The starting design is a 91-residue helical minibinder that lays its first and fourth helices against a largely hydrophobic patch on an HTH arsR-type domain-containing protein from Streptomyces. All structures and binding changes here are computed, with nothing measured.

Target sequence: MVTLRLTVGDLSRIRVIGTLGAEFESRLAELRYAAPLEDEFSEWRRQVERRLHRVSTAAAPAPPPAPRAPAGPSPDGGHFRATAVEPFWGRIRGHLETQRELLGRTALADGVESALSRLHPAIDWDAPYLRVDNGQDAREIRLTGDGIALTPSLFACRPLVLEPDSSRRGLTTLVYNVPLDSESAACLWQGEEDGAAALRALLGHTRASVLESVRVPGSTGDISRRLHISKPSAGQHVSVLRRSGLVATERRSNLAVHRLTHLGEAVLGRPAVRAGPSTALR

Starting design: GEDKQKIAVRILKLLFRILIYLIEENGIDPELLDEVKKIKRDFERDPDGDIKKYFEEFFKVFKKVKKSLDPEFKDFLDFLENFVEEMKAFI

Computed backbone of the complex, before any changes:
């Protein structure tokens, strides 16, 4: 168990940041790939196995080495990343961004200490202590007022504490693995090329992407950022989708929030992503 | 070409999913639901078949469903109808 002792200054400087990237996730994915569990990653493992087998069938394949601890060398790490992570990376990054946004909304709505309490089942907030039950020997890390970064991971099997070493004056970083239910896993791992192509033909490329983005409720600005399109373009597409009954707009305080209707879910062939329930974040 | 056939098959799969959803959610005639499901099954069992035939069969049942739905779906159903007419002409 790793225990982080936060000062008041650290609490006021908590950052919810984006993913550490495909290279970081790939190192964790090697460990997840080796896990003999029937879980939400089972389809991913089958696809990766087929792809690794396909690439290596030109010669008698050597058995893959057992996964090593994260600090060990990974001579085939670039090949594994290209095979196991990069084909899914767009969807993985989208899922992680969605989970980060949900956590940020919890912090805004219910306060930052509530977000810490709901972060992960293996993470316990008992002020001023943030306890991370990650299977490591007991140790305490005393923060010094510079803050802490919270970053989502898909492939981490348990929360990780990263102390600064690679950047000047970096923050202690808590990696929390995000939940993955069966429906989300199906979206991440299955080739939905058939449904995606049909939806693009029906709605057009950009508008289909907007419809998919609204699976996570968001403002026109959120959609613009998620898709890297102009705010006027996002607004125009949302207006068409709203008029067609696929998207509904709800005002919350001073912000217009767009969400899928039930018809929008049926057209997309995927359900809306619900706000992070306590089991999902906790 | 083959790309046209492939995309047309994918579009028709999507259209059947939408139509079945509309029937089930609005409590429309169970016999019509069975009719739609039968056509969908025949289409899925005939992947190299005449896709234009299946679009025509879809359109016939779509018109029946459209007549049974409340006006709140009008804009969406008009959009789908126009799209299906364009697809029939294109293929």
């Amino acid at each position: 168990m790793v225990t982080l002792r936060l000062t008041v200054g650290d609490l006021s400087r908590i950052r919810v940041i984006g993913t550490l990237g495909a290279e970081f996730e790939s190192r964790l994915a090697e460990l997840r790939y080796a896990a003999p569990l029937e879980d939400e990653f089972s389809e991913w493992r089958r696809q990766v196995e087929r792809r690794l087998h396909r690439v290596s069938t030109a010669a008698a394949p050597a058995p893959p080495p057992a996964p090593r601890a994260p600090a060990g060398p990974s001579p085939d790490g670039g090949h594994f990343r290209a095979t196991a992570v990069e084909p899914f990376w767009g969807r993985i990054r989208g899922h992680l961004e969605t989970q980060r946004e949900l956590l940020g909304r919890t912090a805004l709505a219910d306060g930052v200490e509530s977000a810490l309490s709901r972060l992960h089942p293996a993470i316990d907030w008992d002020a001023p202590y943030l306890r991370v039950d990650n299977g490591q020997d007991a140790r305490e890390i005393r923060l010094t007022g510079d803050g802490i970064a919270l970053t989502p991971s898909l492939f981490a099997c348990r929360p990780l504490v990263l102390e600064p070493d690679s950047s000047r004056r970096g923050l202690t970083t808590l990696v929390y693995n995000v939940p993955l239910d069966s429906e989300s896993a199906a979206c991440l791992w299955q080739g939905e090329e058939d449904g995606a192509a049909a939806l693009r033909a029906l709605l057009g490329h950009t508008r289909a992407s907007v419809l998919e983005s609204v699976r996570v409720p968001g403002s026109t600005g959120d959609i613009s950022r998620r898709l890297h399109i102009s705010k006027p373009s996002a607004g125009q597409h949302v207006s068409v989708l709203r008029r067609s009954g696929l998207v509904a707009t709800e005002r919350r305080s001073n912000l217009a929030v767009h969400r899928l209707t039930h018809l929008g879910e049926a057209v997309l062939g995927r359900p809306a992503v619900r706000a992070g329930p306590s089991t999902a974040l906790r | 070409g083959e790309d046209k056939q492939k995309i047309a098959v994918r579009i028709l799969k999507l259209l059947f999913r939408i139509l079945i959803y509309l029937i089930e959610e609005n409590g429309i005639d169970p016999e019509l639901l069975d009719e739609v499901k039968k056509i969908k099954r025949d289409f899925e069992r005939d992947p190299d078949g005449d896709i234009k035939k299946y679009f025509e069969e879809f359109f016939k049942v779509f018109k029946k469903v459209k007549k049974s739905l409340d006006p709140e779906f009008k804009d969406f159903l008009d959009f789908l109808e126009n799209f299906v007419e364009e697809m029939k002409a294109f293929i």

Along the binder's helix 1, R10 forms a salt bridge with target D194, while I11 and L14 cover target A198, A201 and L202. Further on, binder R17 hydrogen bonds to the backbone of target A266 and V267, I18 rests on V267, and Y21 lies across H262, L263 and A266. Helix 4 supplies phenylalanines: F76 meets target L246, L263 and V267, F79 meets L202 and L203, and F83 meets A201 and L202. Every mutation below is in the binder and is made on the running best, initially this design.

## Step 1: F79M

Consider F79M, which tends to improve predicted binding. The phenylalanine on helix 4 touches target L202 and L203, whereas methionine touches only L203, so the contacts alone don't explain the gain. Possibly a flexible, unbranched hydrophobic chain settles beside the loop residue L203 more comfortably than a rigid ring. M79 is carried forward.

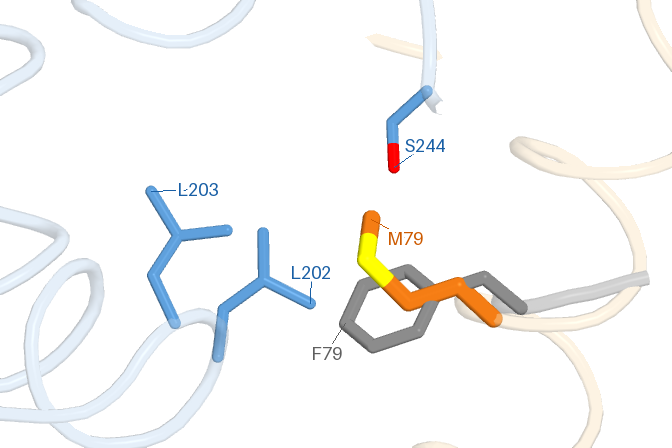
F79M beside target L202, L203 and S244, with the old side chain in gray, the new one in orange and target residues in blue. In every panel, a dashed line is a polar contact in that particular model; the discussion ignores those that don't recur across predictions.

## Step 2: K6R

In the model, the K6R variant looks like neither a better nor a worse binder than the running best. Neither lysine nor arginine holds a lasting contact with the target from this spot early in helix 1. The swap also preserves the positive charge, so the target probably sees little difference. K6 stays.

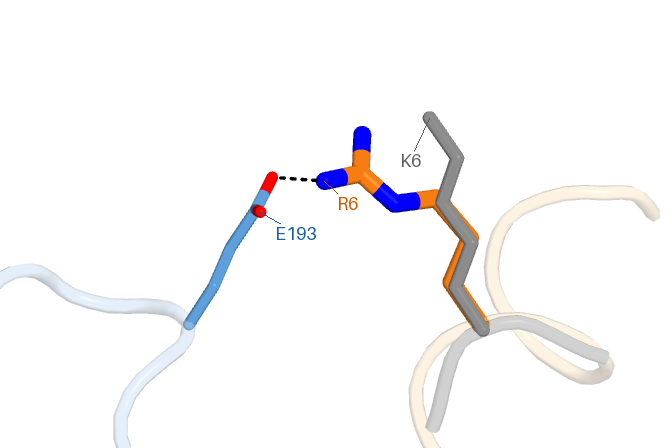
K6R, shown with target E193.

## Step 3: I11T + Y21F + F76L

The I11T + Y21F + F76L variant is predicted to bind the target worse. Binder I11 covers target A198 and A201, but the smaller, more polar threonine only grazes A198. F21 keeps the tyrosine's partners, H262, L263 and A266. On helix 4, F76 spans target S244, L246, L263 and V267, while leucine reaches just S244 and L263.

Binder L22 picks up a contact with target L263, but the variant still falls short. Thinner hydrophobic coverage at 11 and 76 is a reasonable suspect, although this step cannot divide the blame. None of the mutations is kept.

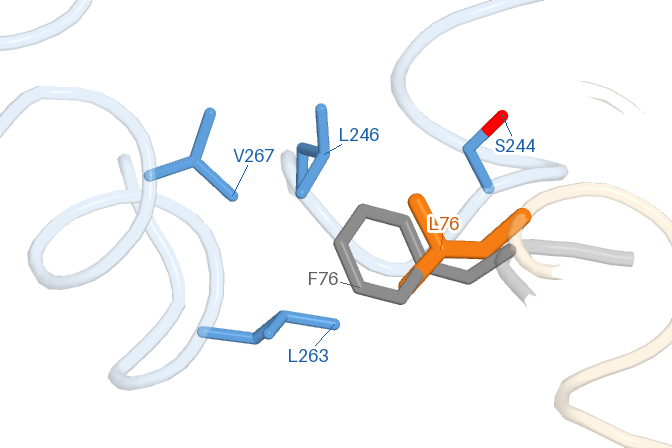
F76L, shown with target S244, L246, L263 and V267.

## Step 4: R10A + D75E

Consider R10A + D75E, which tends to improve modelled binding. In the running best, binder R10 has its salt bridge to target D194 and a hydrogen bond to the backbone of E193. Alanine gives up both and simply sits against D194. On helix 4, D75 hardly reaches target R243, but glutamate, one methylene longer, lies against it and forms a salt bridge.

The design thus trades one ion pair for another. The new one may be better placed, or removing the long arginine may let helix 1 settle more easily; either mutation could be responsible. Both go into the running best.

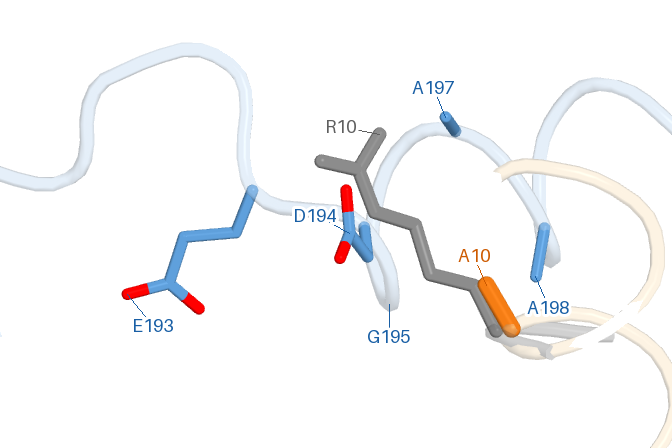
R10A, shown with target E193, D194, G195, A197 and A198.

## Step 5: F83Y

The F83Y variant looks like a far worse binder than the running best in the prediction. Tyrosine touches target A201 and L202 just as phenylalanine does, so the contacts give no explanation. The only chemical difference is a hydroxyl, which may be hard to accommodate beside these nonpolar side chains, since they offer it no hydrogen bond. F83 stays.

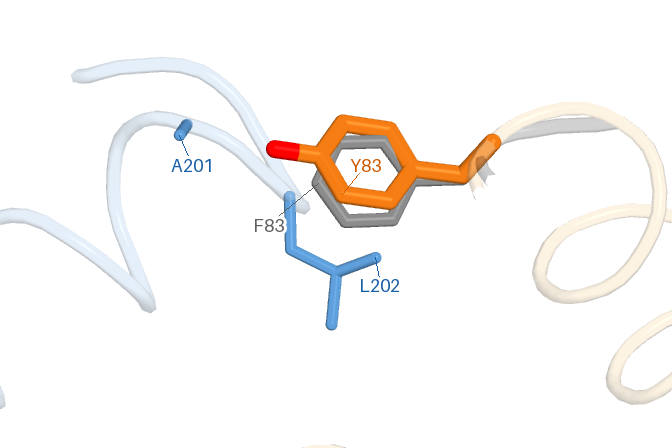
F83Y beside target A201 and L202, with the old binder laid onto the new pose.

## Step 6: I18F + E75Q + F76L

The I18F + E75Q + F76L variant is expected to bind the target far worse. The model cannot place it reliably, so only the old contacts can guide us. Binder I18 and F76 both lean on target V267, and the mutations add bulk at one while removing it from the other. Glutamine at 75 has the length of glutamate but lacks the charge for a salt bridge with target R243. Any of these could contribute, and all are dropped.

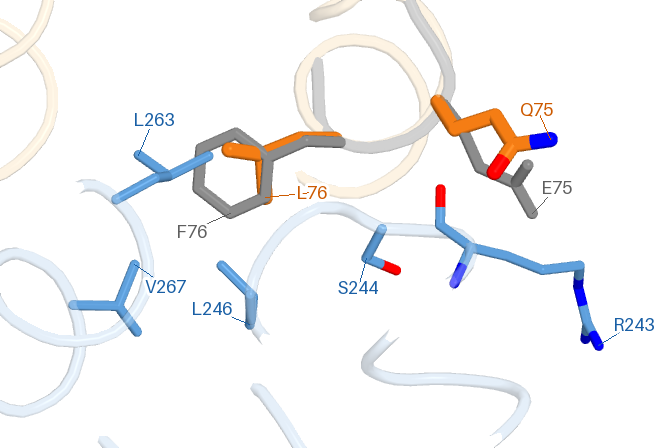
F76L and E75Q near target R243, S244, L246, L263 and V267, with the variant laid onto the earlier design's pose.

## Step 7: I7V + I11L + I18T

Consider I7V + I11L + I18T, which tends to worsen predicted binding by a wide margin. All lie on helix 1. Valine at 7 retains the contact with target A197. Leucine at 11 only brushes A198 and L202, where isoleucine sits firmly on A198 and A201. Threonine at 18 exchanges a solid contact with V267 for glancing ones with L263, A266 and V267.

The neighbors adjust too. Binder L14 moves from target A198 to L199, R17 gains G269, L22 gains L263, and F73 loses L263. My reading is that helix 1 seats less snugly, with no single mutation shown to be the cause. The running best is unchanged.

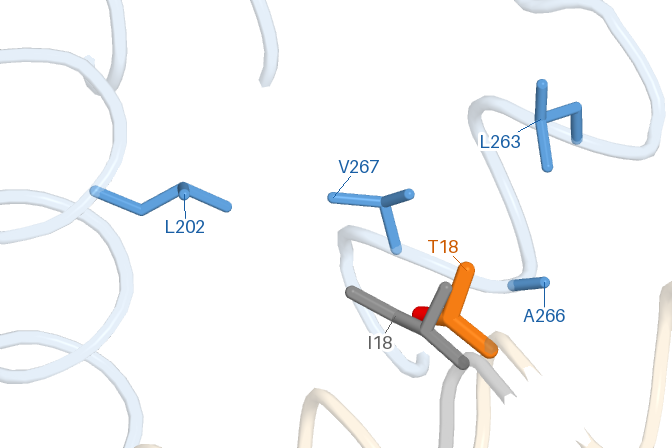
I18T, shown with target L202, L263, A266 and V267.

## Step 8: F83M

The F83M variant looks, by computation, like a worse binder than the running best. Methionine still reaches target A201 and L202. Binder M79 even gains L202, and Y21 gains a hydrogen bond to the backbone of target L263, so lost contacts are not the explanation. Taken with the larger drop for tyrosine, this suggests that position 83 suits a flat, entirely nonpolar ring. F83 is retained.

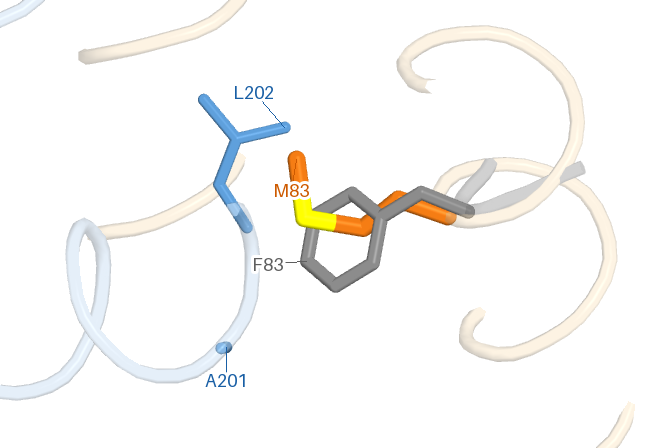
F83M beside target A201 and L202, with the old binder laid onto the new pose.

## Step 9: E75D + L80A

The E75D + L80A variant is predicted to bind the target far worse. No trustworthy arrangement of the complex emerges. In the running best, binder E75 pairs with target R243 and L80 rests on target L202. Aspartate restores the short side chain that scarcely reached R243 earlier, and alanine removes most of the leucine's hydrophobic surface. Helix 4 plausibly loses its hold in both places, and neither mutation is kept.

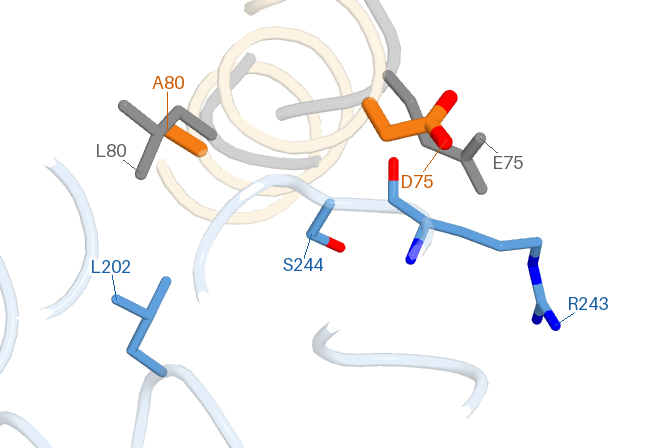
E75D and L80A near target L202, R243 and S244, with the variant laid onto the earlier design's pose.

## Step 10: F73Y + E75D + L80W

Consider F73Y + E75D + L80W, which tends to worsen computed binding severely. The binder shifts on the target. Y73 has no stable contact in place of the phenylalanine's with target L263, and D75 only skims R243, without the salt bridge. W80 still touches target L202.

In the shifted pose, binder L14 gains target L199 and V267, M79 loses L203, and F83 trades A201 for L203. The bulky tryptophan may be levering helix 4 out of position, but the lost ion pair and the mutation at 73 confound that reading. The variant is discarded.

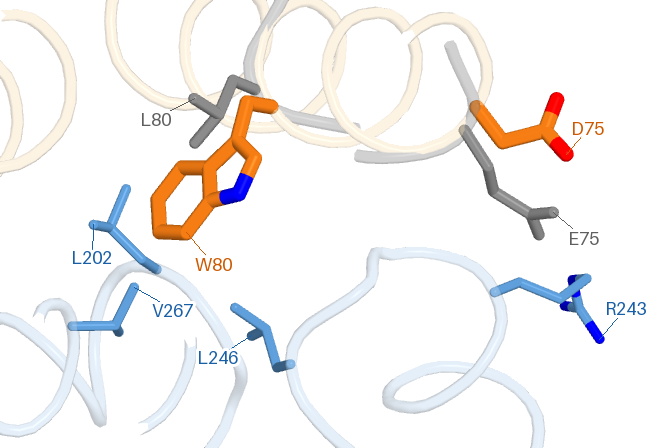
E75D and L80W near target L202, R243, L246 and V267, with the old binder laid onto the new pose.

## Step 11: K6S + I11F + R17Y

In the model, the K6S + I11F + R17Y variant looks like a much worse binder than the running best. Its placement is too uncertain to read contacts from. Binder K6 has only a fleeting contact with target D194, so it seems to have little to lose. Phenylalanine at 11 may be too large for the space over target A198 and A201. Tyrosine at 17 is unlikely to reproduce arginine's hydrogen bonding to the backbone of A266 and V267. These remain guesses, and nothing is carried forward.

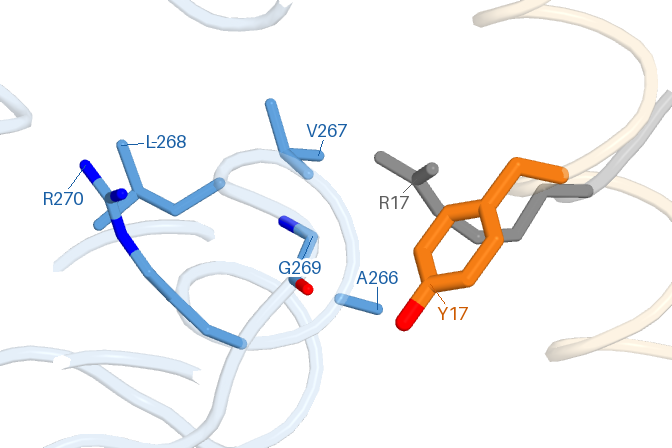
R17Y, shown with target A266, V267, L268, G269 and R270.

## Step 12: I7L + Y21H + E44Q

The I7L + Y21H + E44Q variant is predicted to bind the target better. The mutated residues keep the same partners: L7 sits on target A197, and H21 lies across H262, L263 and A266. Position 44, on helix 2, has no persistent target contact as either glutamate or glutamine.

The new contacts appear nearby, where binder R17 reaches target G269 and L22 reaches L263. The smaller ring at 21 might let this end of helix 1 nestle closer. However, both contacts also appear in step 7, so they cannot by themselves account for a gain. All three mutations join the running best, with the credit unassigned.

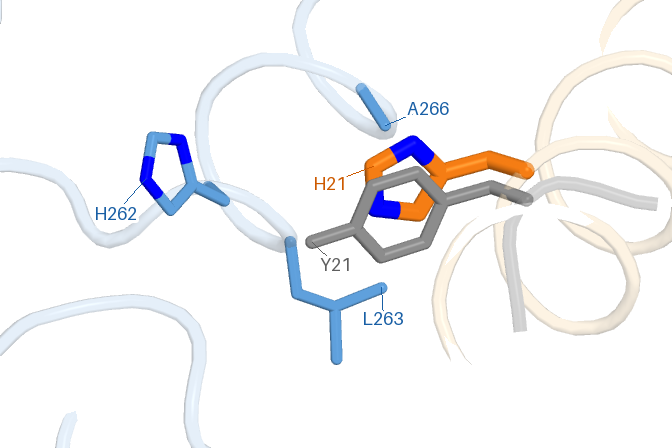
Y21H, shown with target H262, L263 and A266.

## Step 13: F73Y

Consider F73Y, which on its own tends to leave predicted binding alone. Tyrosine keeps the phenylalanine's contact with target L263, so this helix 4 position apparently has room for a hydroxyl. That points toward E75D and L80W as the likelier trouble in step 10, although the background has changed since then. F73 stays.

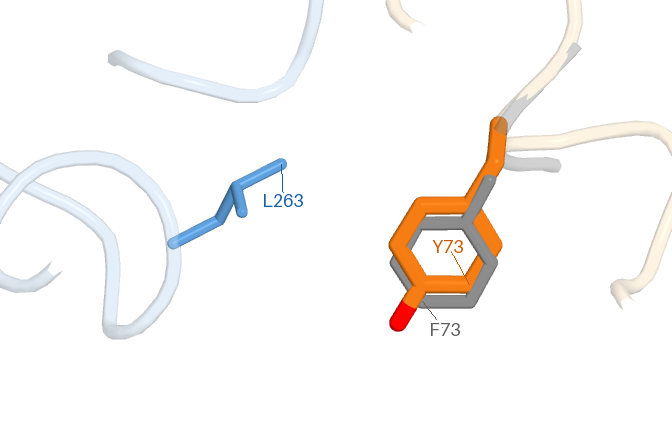
F73Y, shown with target L263.

## Step 14: F76L

The F76L variant looks like a worse binder than the running best, according to the model. As in step 3, leucine holds on to target S244 and L263 but loses L246 and V267. Binder L14 gains target L199, which does not make up the difference. With the mutation now isolated, the likely lesson is that this site needs the reach of the aromatic ring to span its hydrophobic partners. F76 remains.

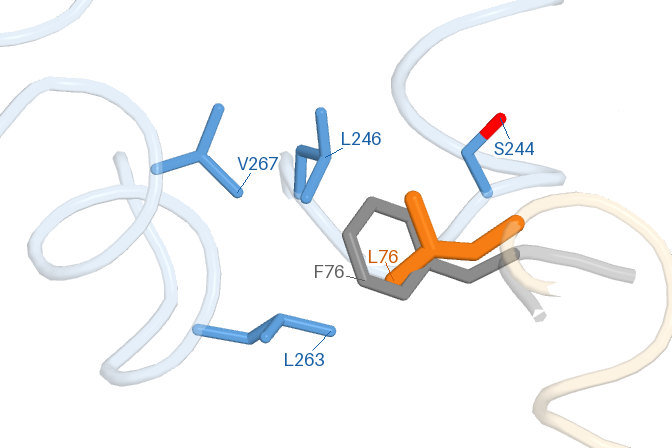
F76L, shown with target S244, L246, L263 and V267.

## Step 15: L7A + I11L + R17E

The L7A + I11L + R17E variant is expected to bind the target far worse. The prediction settles on no dependable binding mode. Alanine shortens the side chain that reaches target A197, and leucine changes the branching of the one covering A198 and A201. Binder R17 hydrogen bonds to the backbone of target A266 and V267 and touches G269. A glutamate carboxylate cannot donate hydrogen bonds to backbone carbonyls and would tend to repel them. The effects cannot be separated, and all are dropped.

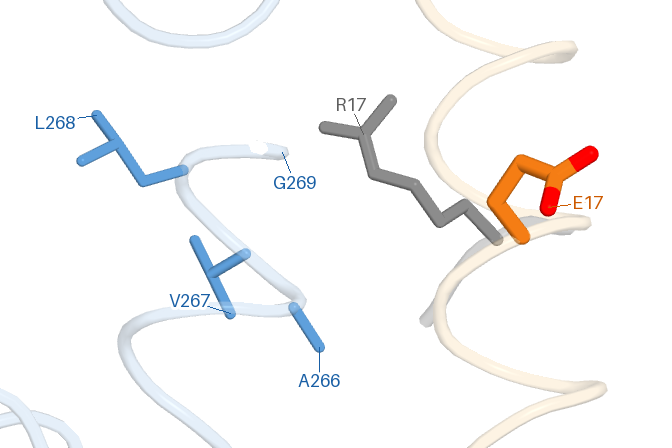
R17E near target A266, V267, L268 and G269, with the variant laid onto the earlier design's pose.

## Step 16: A10W

Consider A10W, which tends to worsen modelled binding. Alanine touches target D194, and tryptophan extends that contact to E193. The added surface sets a large, mostly nonpolar ring against acidic residues, which may cost them water without offering a compensating charge. Together with the loss of arginine being tolerated in step 4, this suggests that a small side chain suffices here. A10 stays.

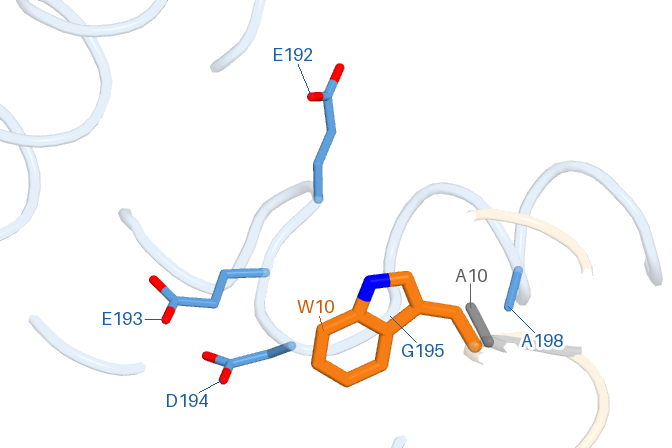
A10W, shown with target E192, E193, D194, G195 and A198.

## The resulting design

The overall best is the design from step 12, carrying I7L + R10A + Y21H + E44Q + D75E + F79M. It is predicted to bind far better than the start, and its interface is modelled with confidence.

Final design: GEDKQKLAVAILKLLFRILIHLIEENGIDPELLDEVKKIKRDFQRDPDGDIKKYFEEFFKVFKKVKKSLDPEFKEFLDMLENFVEEMKAFI

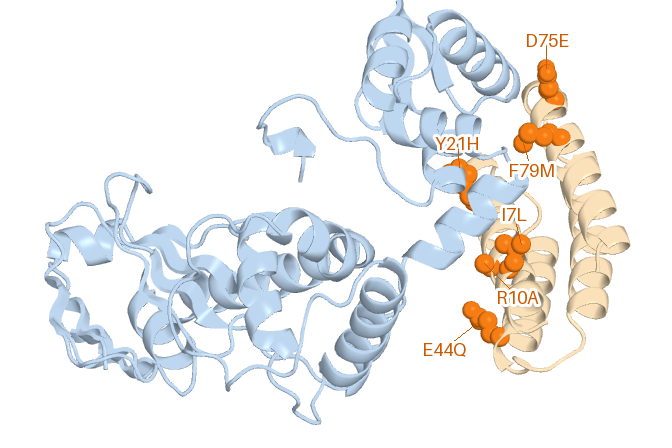
The whole final complex, with the target in pale blue, the binder in pale orange and side chains that differ from the start as orange spheres.

## What this target wants

The predictions favor closely fitted hydrophobic side chains, flanked by polar anchors. On binder helix 4, the clearest evidence supports phenylalanine at 76, spanning target S244, L246, L263 and V267, and at 83, over A201 and L202. Methionine is preferred to phenylalanine at 79 beside target L203, and 73 accepts phenylalanine or tyrosine. Combined mutations also point to a medium-sized leucine at 80 and to glutamate at 75, which has both the length and the charge to pair with target R243.

On helix 1, the favored design places L7, I11 and L14 along target A197, A198, A201 and L202, with I18 and L22 against V267 and L263. It keeps R17 as a hydrogen bond donor to the target backbone, a compact ring at 21 and alanine at 10. Every variant that replaces I11, R17 or I18 is predicted to bind worse, though always with other mutations present.

The predictions argue against shrinking F76, adding a hydroxyl to F83 or removing its ring, and putting tryptophan at 10. More tentatively, they discourage shortening or neutralizing E75 and making position 80 much smaller or larger. Extra contacts alone are a poor guide here, since several variants gain some and still lose predicted binding.